The surface this binder covered on DNA-deoxyinosine glycosylase from Bacteroidaceae was formed by two stretches of loop and helix, one rich in acidic residues, the other carrying several lysines and a pair of tyrosines. The binder was a 68-residue, three-helix miniprotein. All structures and binding outcomes here were predicted by computer, not measured.

Target sequence: MKKDELLKNRVQSLPPIIDESSEILILGTMPGKESLRSKEYYAAPNNSFWKIMKRLFNSNMEFKNYEEKVSCLKKHHIALWDTLQSCERESSLDSNIKEEEYNDIDDLLSRYPQIKKVIFNGKKAANYYKTRLPSSIAYSTSNACAKKVEEKIQNWSNVLNAKY

Starting binder: SLLEEYLRNRRQLRRLSRKRKAAVEAGEAAQAAGESEDAVDKKDLSAADQLEYGRTLRRIRQLEELLQ

The two are predicted to dock like this:
Amino acid sequence: MKKDELLKNRVQSLPPIIDESSEILILGTMPGKESLRSKEYYAAPNNSFWKIMKRLFNSNMEFKNYEEKVSCLKKHHIALWDTLQSCERESSLDSNIKEEEYNDIDDLLSRYPQIKKVIFNGKKAANYYKTRLPSSIAYSTSNACAKKVEEKIQNWSNVLNAKY
Amino acid sequence: SLLEEYLRNRRQLRRLSRKRKAAVEAGEAAQAAGESEDAVDKKDLSAADQLEYGRTLRRIRQLEELLQ
């Protein structure tokens, strides 16, 4: 890491989880502190994303590790990214984000044309990017969204068209 | 020079990023005020500005490769 980067309160987002089989792109805003530290999507223990994914796609069985989480998404043709590429931030809350730089999502979609739908993880992500594809806004998996986990599971089941 | 072009593109990216943020904030304010979905969508960054953002970012990446 260069000296100038160490002196900034600036963070870089994670690369996408994606492959040639991906049909649905899920977009958040920016990874939280735990996710950036571990380089794992939705690593915060109080984020419900992986609780939802295990319920919908893993027969409600715990994932053994992050590699299993990624494999599960790819098996079910789900890609992940975020709308921000970098920003200045004091906390994991979206409201404290400053000096945003954005990912070029149109470019990603042009490289993966088999993606036919976008799901926004929360309304903030949908405000950051306008897609031409069919899209839905899901309840945010962050604990800042007060919906109960079962409500989030039902909502995500509906937007992913996934029975559980 | 390549460095001068790089710095120009970085300034343009910052300008477009701030414009995008202002559009996001305007859309959020319109939503909070109960305006229609169409009125909220009119606050979005224009298609031309969104394309220019993508072009500017790609040029920056090319210049970073050249300048190493």
């Amino acid at each position: 890491m260069k000296k100038d980067e160490l002196l900034k309160n600036r963070v870089q987002s994670l690369p996408p989880i994606i492959d040639e089989s991906s049909e649905i792109l899920i977009l958040g805003t920016m990874p939280g502190k735990e996710s950036l530290r571990s380089k794992e999507y939705y690593a915060a223990p109080n984020n419900s994303f992986w609780k939802i994914m295990k319920r919908l796609f893993n027969s409600n069985m715990e994932f053994k590790n992050y590699e299993e989480k990624v494999s599960c998404l790819k098996k079910h043709h789900i890609a992940l990214w975020d709308t921000l590429q970098s920003c200045e931030r004091e906390s994991s809350l979206d409201s404290n984000i400053k000096e945003e730089e954005y990912n070029d999502i149109d470019d990603l979609l042009s490289r993966y044309p088999q993606i036919k739908k976008v799901i926004f993880n929360g309304k903030k992500a949908a405000n950051y990017y306008k897609t031409r594809l069919p899209s839905s806004i899901a309840y945010s998996t962050s604990n800042a969204c007060a919906k109960k986990v079962e409500e989030k599971i039902q909502n995500w089941s509906n937007v992913l068209n996934a029975k559980y | 020079s390549l460095l001068e072009e790089y710095l120009r593109n970085r300034r343009q990216l910052r300008r477009l990023s701030r414009k995008r943020k202002a559009a996001v904030e305007a859309g959020e304010a319109a939503q909070a005020a109960g305006e229609s979905e169409d009125a909220v969508d009119k606050k979005d960054l224009s298609a031309a500005d969104q394309l220019e953002y993508g072009r500017t970012l790609r040029r920056i990446r090319q210049l970073e490769e050249l300048l190493q």

At the start, the binder's first helix ran across both stretches, with Arg10 and Lys21 forming salt bridges to target Glu101 and Glu100. From the third helix, Tyr53 lay against target Tyr102 and hydrogen-bonded to its backbone.

The first variant changed binder arginine 58 to alanine, in the third helix, and was predicted to be neutral. The arginine had formed a salt bridge with target Asp104, whereas alanine made no lasting contact. The bridge was probably worth little, as is common where water competes for the charges. The starting design was retained.

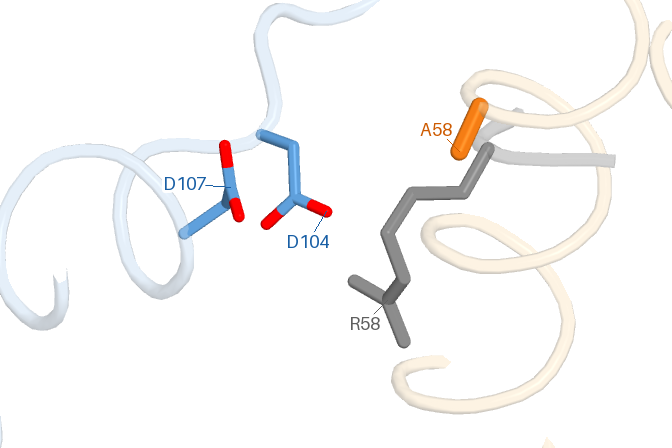
Arginine 58 to alanine near target Asp104 and Asp107, with the old side chain gray, the new one orange and target residues blue. Each close-up shows one of several predicted models, with close polar atoms joined by dashes; the text follows the consensus of the predictions, so the two can differ.

Swapping valine 24 to asparagine, in the first helix, was predicted to be deleterious. Valine had rested against target Asn127 and Tyr128, and with asparagine the binder could not be placed reliably. A polar amide may have been a poor substitute for a compact hydrophobic group beside the tyrosine ring.

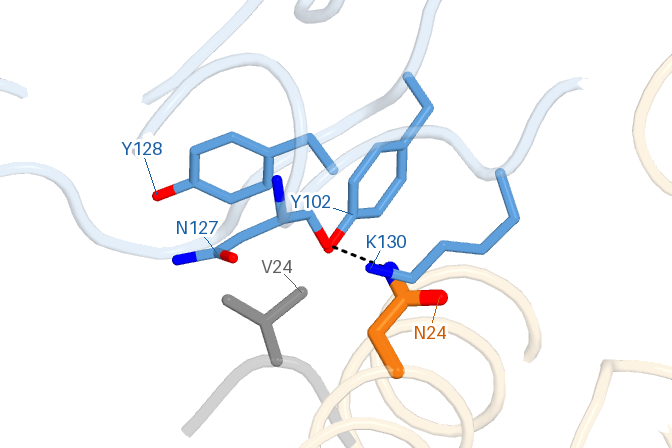
Valine 24 to asparagine, with target Tyr102, Asn127, Tyr128 and Lys130.

Arginine 20 to leucine in the first helix, paired with aspartate 41 to serine in the second, also had a deleterious predicted effect. Arg20 had leaned on target Tyr102 and hydrogen-bonded to the backbone of Tyr128, while binder Asp41 had no stable partner. That made the arginine the likelier loss, but the variant's position on the target was uncertain and the swaps were not separated.

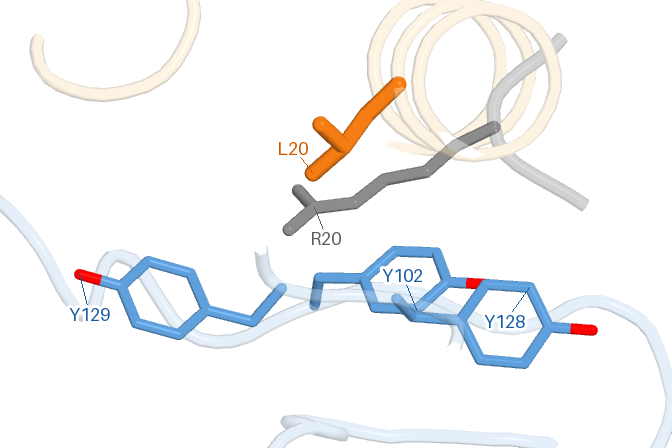
Arginine 20 to leucine, with target Tyr102, Tyr128 and Tyr129.

Alanine 47 to phenylalanine, in the third helix, was predicted to be beneficial. Alanine had made no persistent contact, but the ring lay against target Lys130, Thr131 and Arg132. Although polar, these loop residues offer aliphatic carbons, which a flat ring could plausibly cover. This became the best design so far.

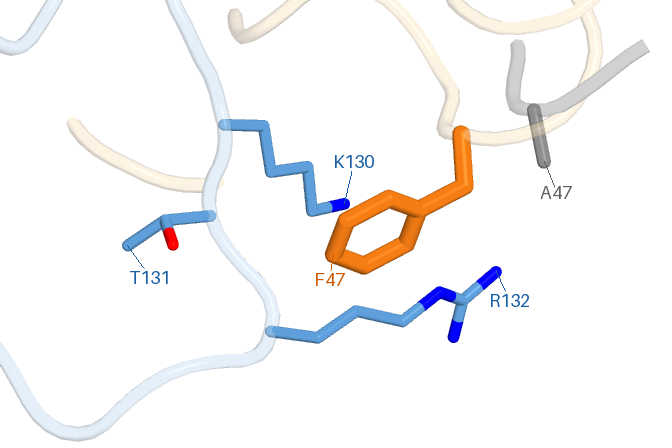
Alanine 47 to phenylalanine, with target Lys130, Thr131 and Arg132.

On that background, arginine 20 to alanine with glutamine 31 to methionine, both in the first helix, came out neutral in the prediction. Alanine still touched target Tyr102 but gave up the hydrogen bond to Tyr128, and methionine lay against target Lys123 as glutamine had. A neutral pair can conceal opposing effects, so neither swap could be judged alone. Neither was kept.

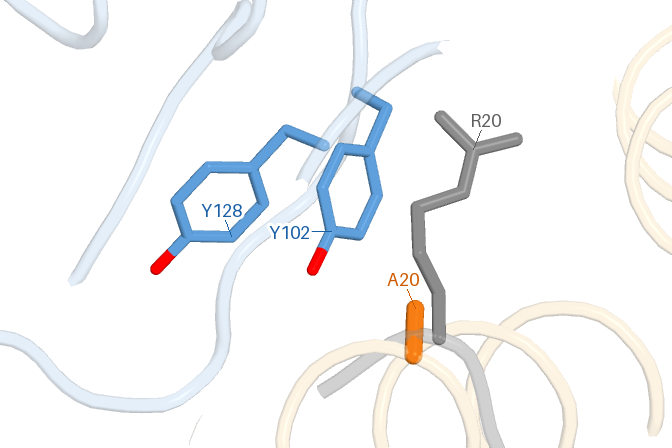
Arginine 20 to alanine, with target Tyr102 and Tyr128.

Changing leucine 45 to proline, in the loop before the third helix, was predicted to be beneficial. Leucine had only grazed target Lys130, and proline just brushed Asn127 and Lys130, so the contacts hardly explained the gain. Proline restricts the backbone and may have steadied the loop. It joined Phe47 in the best design so far.

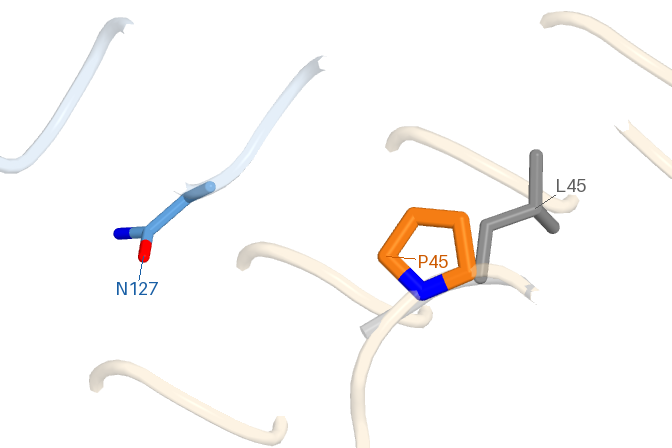
Leucine 45 to proline, near target Asn127.

For serine 17 to tryptophan, in the first helix, the prediction was strongly deleterious. Serine had hydrogen-bonded to the backbone of target Glu100 and touched Tyr102. Tryptophan reached target Leu84, Glu100, Tyr102 and Tyr128, but that hydrogen bond disappeared, and binder Lys21 lost its packing and salt bridge with Glu100. The bulky indole apparently disturbed its neighbours, at a cost that a hydrogen bond gained between binder Glu28 and target Asn127 did not repay.

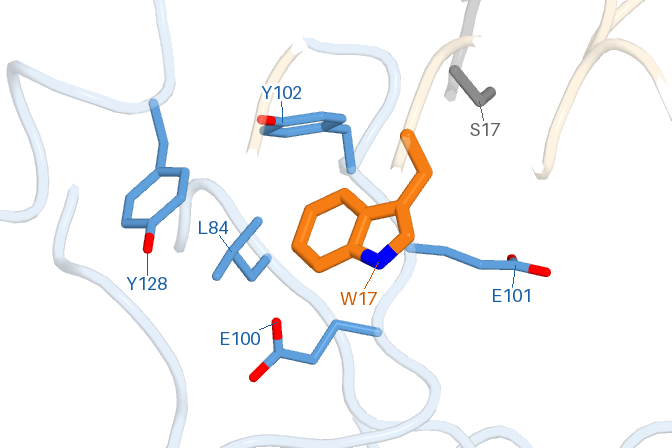
Serine 17 to tryptophan, with target Leu84, Glu100, Tyr102 and Tyr128.

The next variant combined arginine 18 to lysine with arginine 20 to phenylalanine and was predicted to be deleterious. Both first-helix positions lost a polar contact: lysine did not maintain the salt bridge to target Glu99, and phenylalanine met target Tyr102 without bonding to Tyr128. Either loss could have contributed.

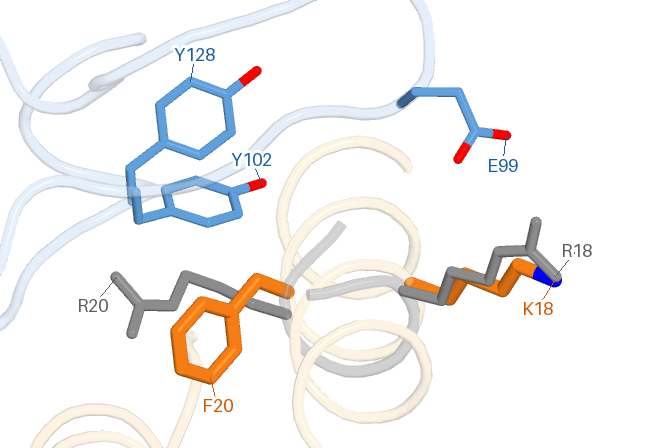
Arginine 18 to lysine and arginine 20 to phenylalanine, with target Glu99, Tyr102 and Tyr128.

Together, arginine 20 to valine and glycine 54 to tyrosine were likewise predicted to be deleterious. Valine kept only the contact with target Tyr102. In the third helix, where glycine had scarcely reached target Asp104, tyrosine spread over Asp104, Asp106 and Tyr129. The added packing either failed to offset the missing arginine or was itself unwelcome among the carboxylates.

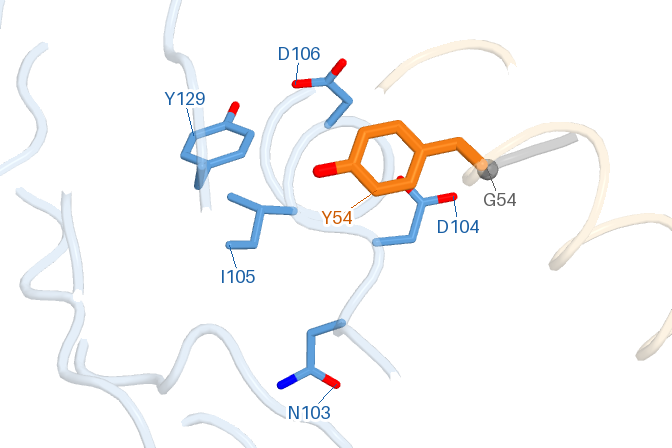
Glycine 54 to tyrosine, with target Asp104, Asp106 and Tyr129.

Arginine 20 to proline with phenylalanine 47 to tryptophan gave a strongly deleterious prediction. No dependable arrangement of the complex emerged to compare with the old contacts at target Tyr102, Tyr128 and Lys130 through Arg132. Proline lacks the amide hydrogen needed within a helix, making it the natural suspect, though the larger ring may also have fitted poorly.

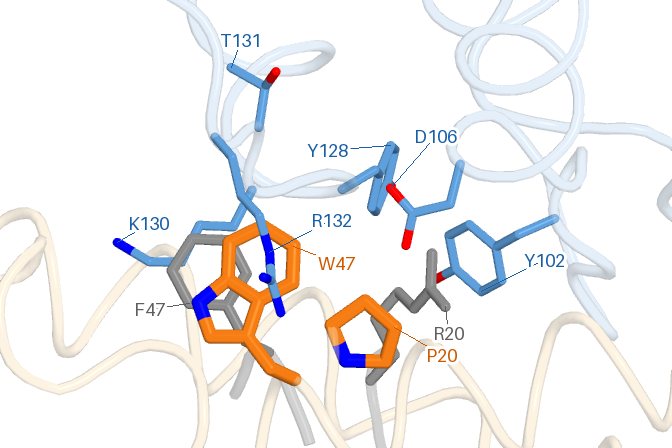
Arginine 20 to proline and phenylalanine 47 to tryptophan, with target Tyr102, Tyr128 and Lys130 through Arg132.

By itself, arginine 20 to phenylalanine was predicted to be deleterious. Again the ring contacted target Tyr102 but had no donor for the Tyr128 backbone. This swap was therefore unfavorable even with binder Arg18 intact.

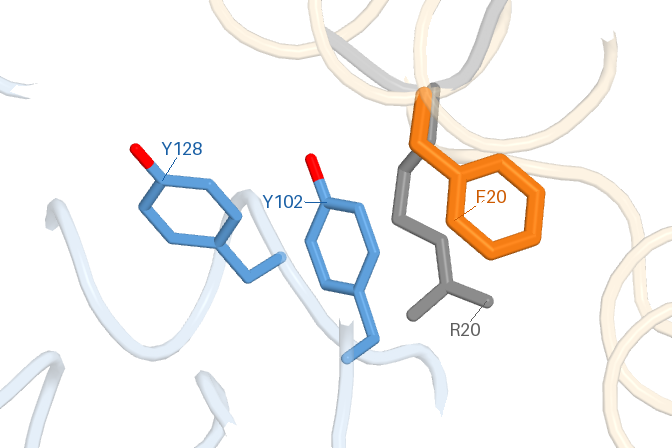
Arginine 20 to phenylalanine, with target Tyr102 and Tyr128.

In the third helix, glutamine 50 to phenylalanine was also computed to be deleterious. Glutamine had lain against target Tyr129 while hydrogen-bonding to Asp106 and the backbone of Lys130. Phenylalanine touched Tyr129 and Lys130 but made neither bond. Although binder Glu28 gained a hydrogen bond to target Asn127, this site seemed better served by an amide.

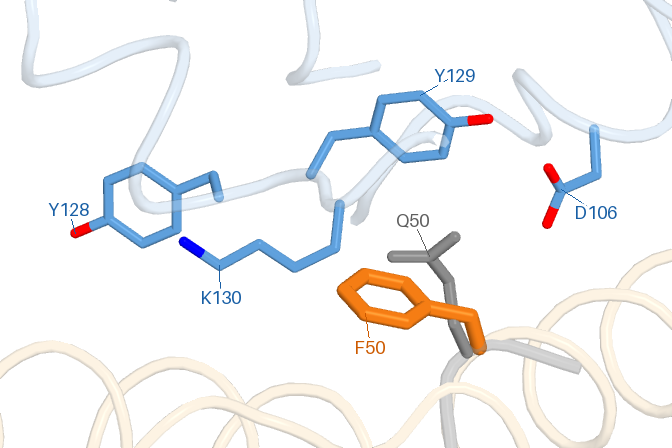
Glutamine 50 to phenylalanine, with target Asp106, Tyr129 and Lys130.

The swap of arginine 20 to histidine was predicted to be deleterious. Histidine sat against target Tyr102 and Tyr128, and its hydrogen bond went to the backbone of Asn127 instead of Tyr128. A nearby bond apparently did not replace arginine's reach or positive charge.

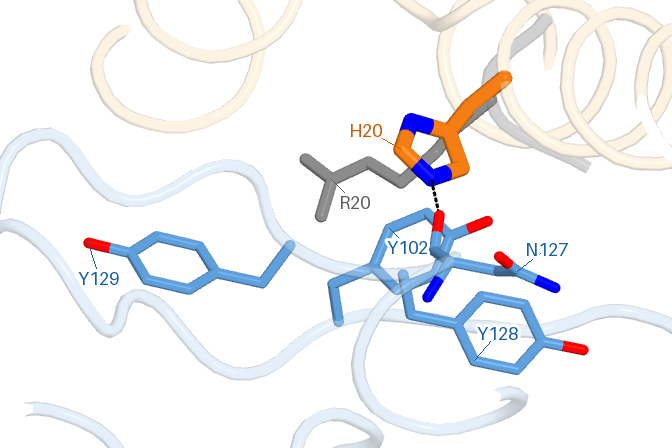
Arginine 20 to histidine, with target Tyr102, Asn127 and Tyr128.

Arginine 20 to alanine, now alone, was deleterious in the prediction. As before, contact with target Tyr102 survived and the bond to Tyr128 did not. Binder Met31 may have compensated in the earlier neutral pair, although that comparison also lacked Pro45.

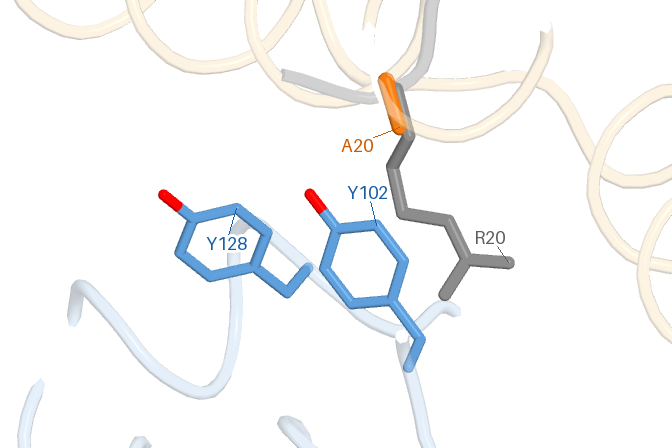
Arginine 20 to alanine, beside target Tyr102 and Tyr128.

Glycine 27 to alanine in the first helix, with aspartate 44 to serine in the loop, was predicted to be beneficial. Neither old residue held a steady contact in the best design so far. Alanine now nestled against target Asn127, and serine lightly touched Asn127 and Lys130. Elsewhere, binder Gln31 met target Lys123, and binder Asp41 gained a salt bridge and a backbone hydrogen bond to Lys130. Alanine may have stabilized the helix, and removing one carboxylate may have let the lysine settle on another, but the credit could not be divided. Both swaps were carried forward.

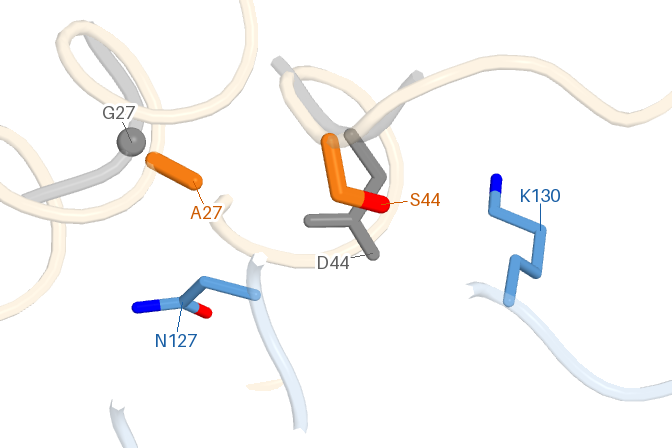
Glycine 27 to alanine and aspartate 44 to serine, with target Asn127 and Lys130.

Alanine 27 to histidine with glycine 54 to arginine was predicted to be strongly deleterious. Histidine traded packing against target Asn127 for a hydrogen bond. Arginine, where glycine had only skimmed Asp104, contacted target Asp106 and formed salt bridges with Asp104 and Asp107. Meanwhile, binder Gln31 and Asp41 lost their holds on target Lys123 and Lys130, suggesting that one or both larger side chains had shifted the binder.

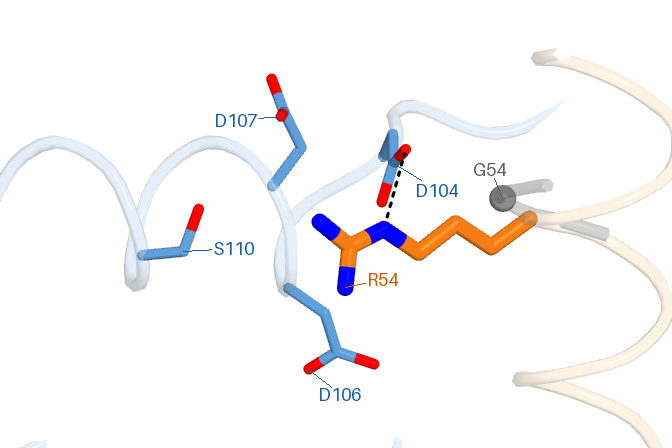
Glycine 54 to arginine, with target Asp104, Asp106, Asp107 and Ser110.

The best design overall carried glycine 27 to alanine, aspartate 44 to serine, leucine 45 to proline and alanine 47 to phenylalanine. Together these were predicted to be strongly beneficial relative to the start, with a confidently modelled interface.

Final binder: SLLEEYLRNRRQLRRLSRKRKAAVEAAEAAQAAGESEDAVDKKSPSFADQLEYGRTLRRIRQLEELLQ

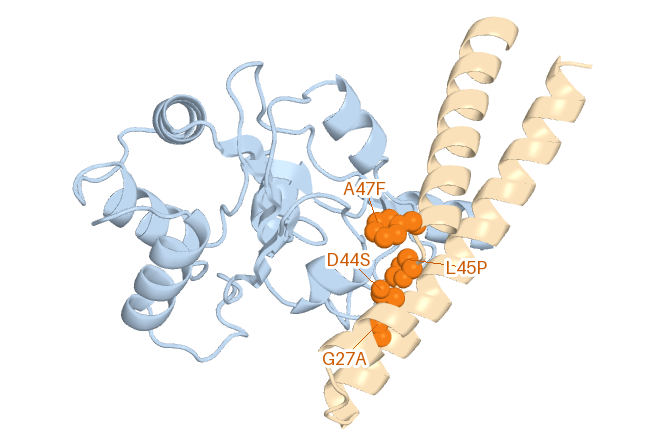
The final complex, with the target pale blue, the binder pale orange and side chains that differ from the start as orange spheres.

The predictions favored a binder that held target Tyr102 with Arg20 and Tyr53, and engaged the Lys130 loop through an aromatic ring at 47, a hydrogen-bonding glutamine at 50 and an aspartate at 41. Small hydrophobic residues at 24 and 27 suited the surface around target Asn127, with Ser44 and Pro45 in the binder's loop. Binder Arg10 and Lys21 retained their salt bridges, whereas that of Arg58 appeared dispensable. The predictions argued against replacing Arg20, against asparagine at 24, and against large rings that cost hydrogen bonds at 17 or 50. Bulk at 27 or 54 also looked unpromising, though it was tested only in paired swaps.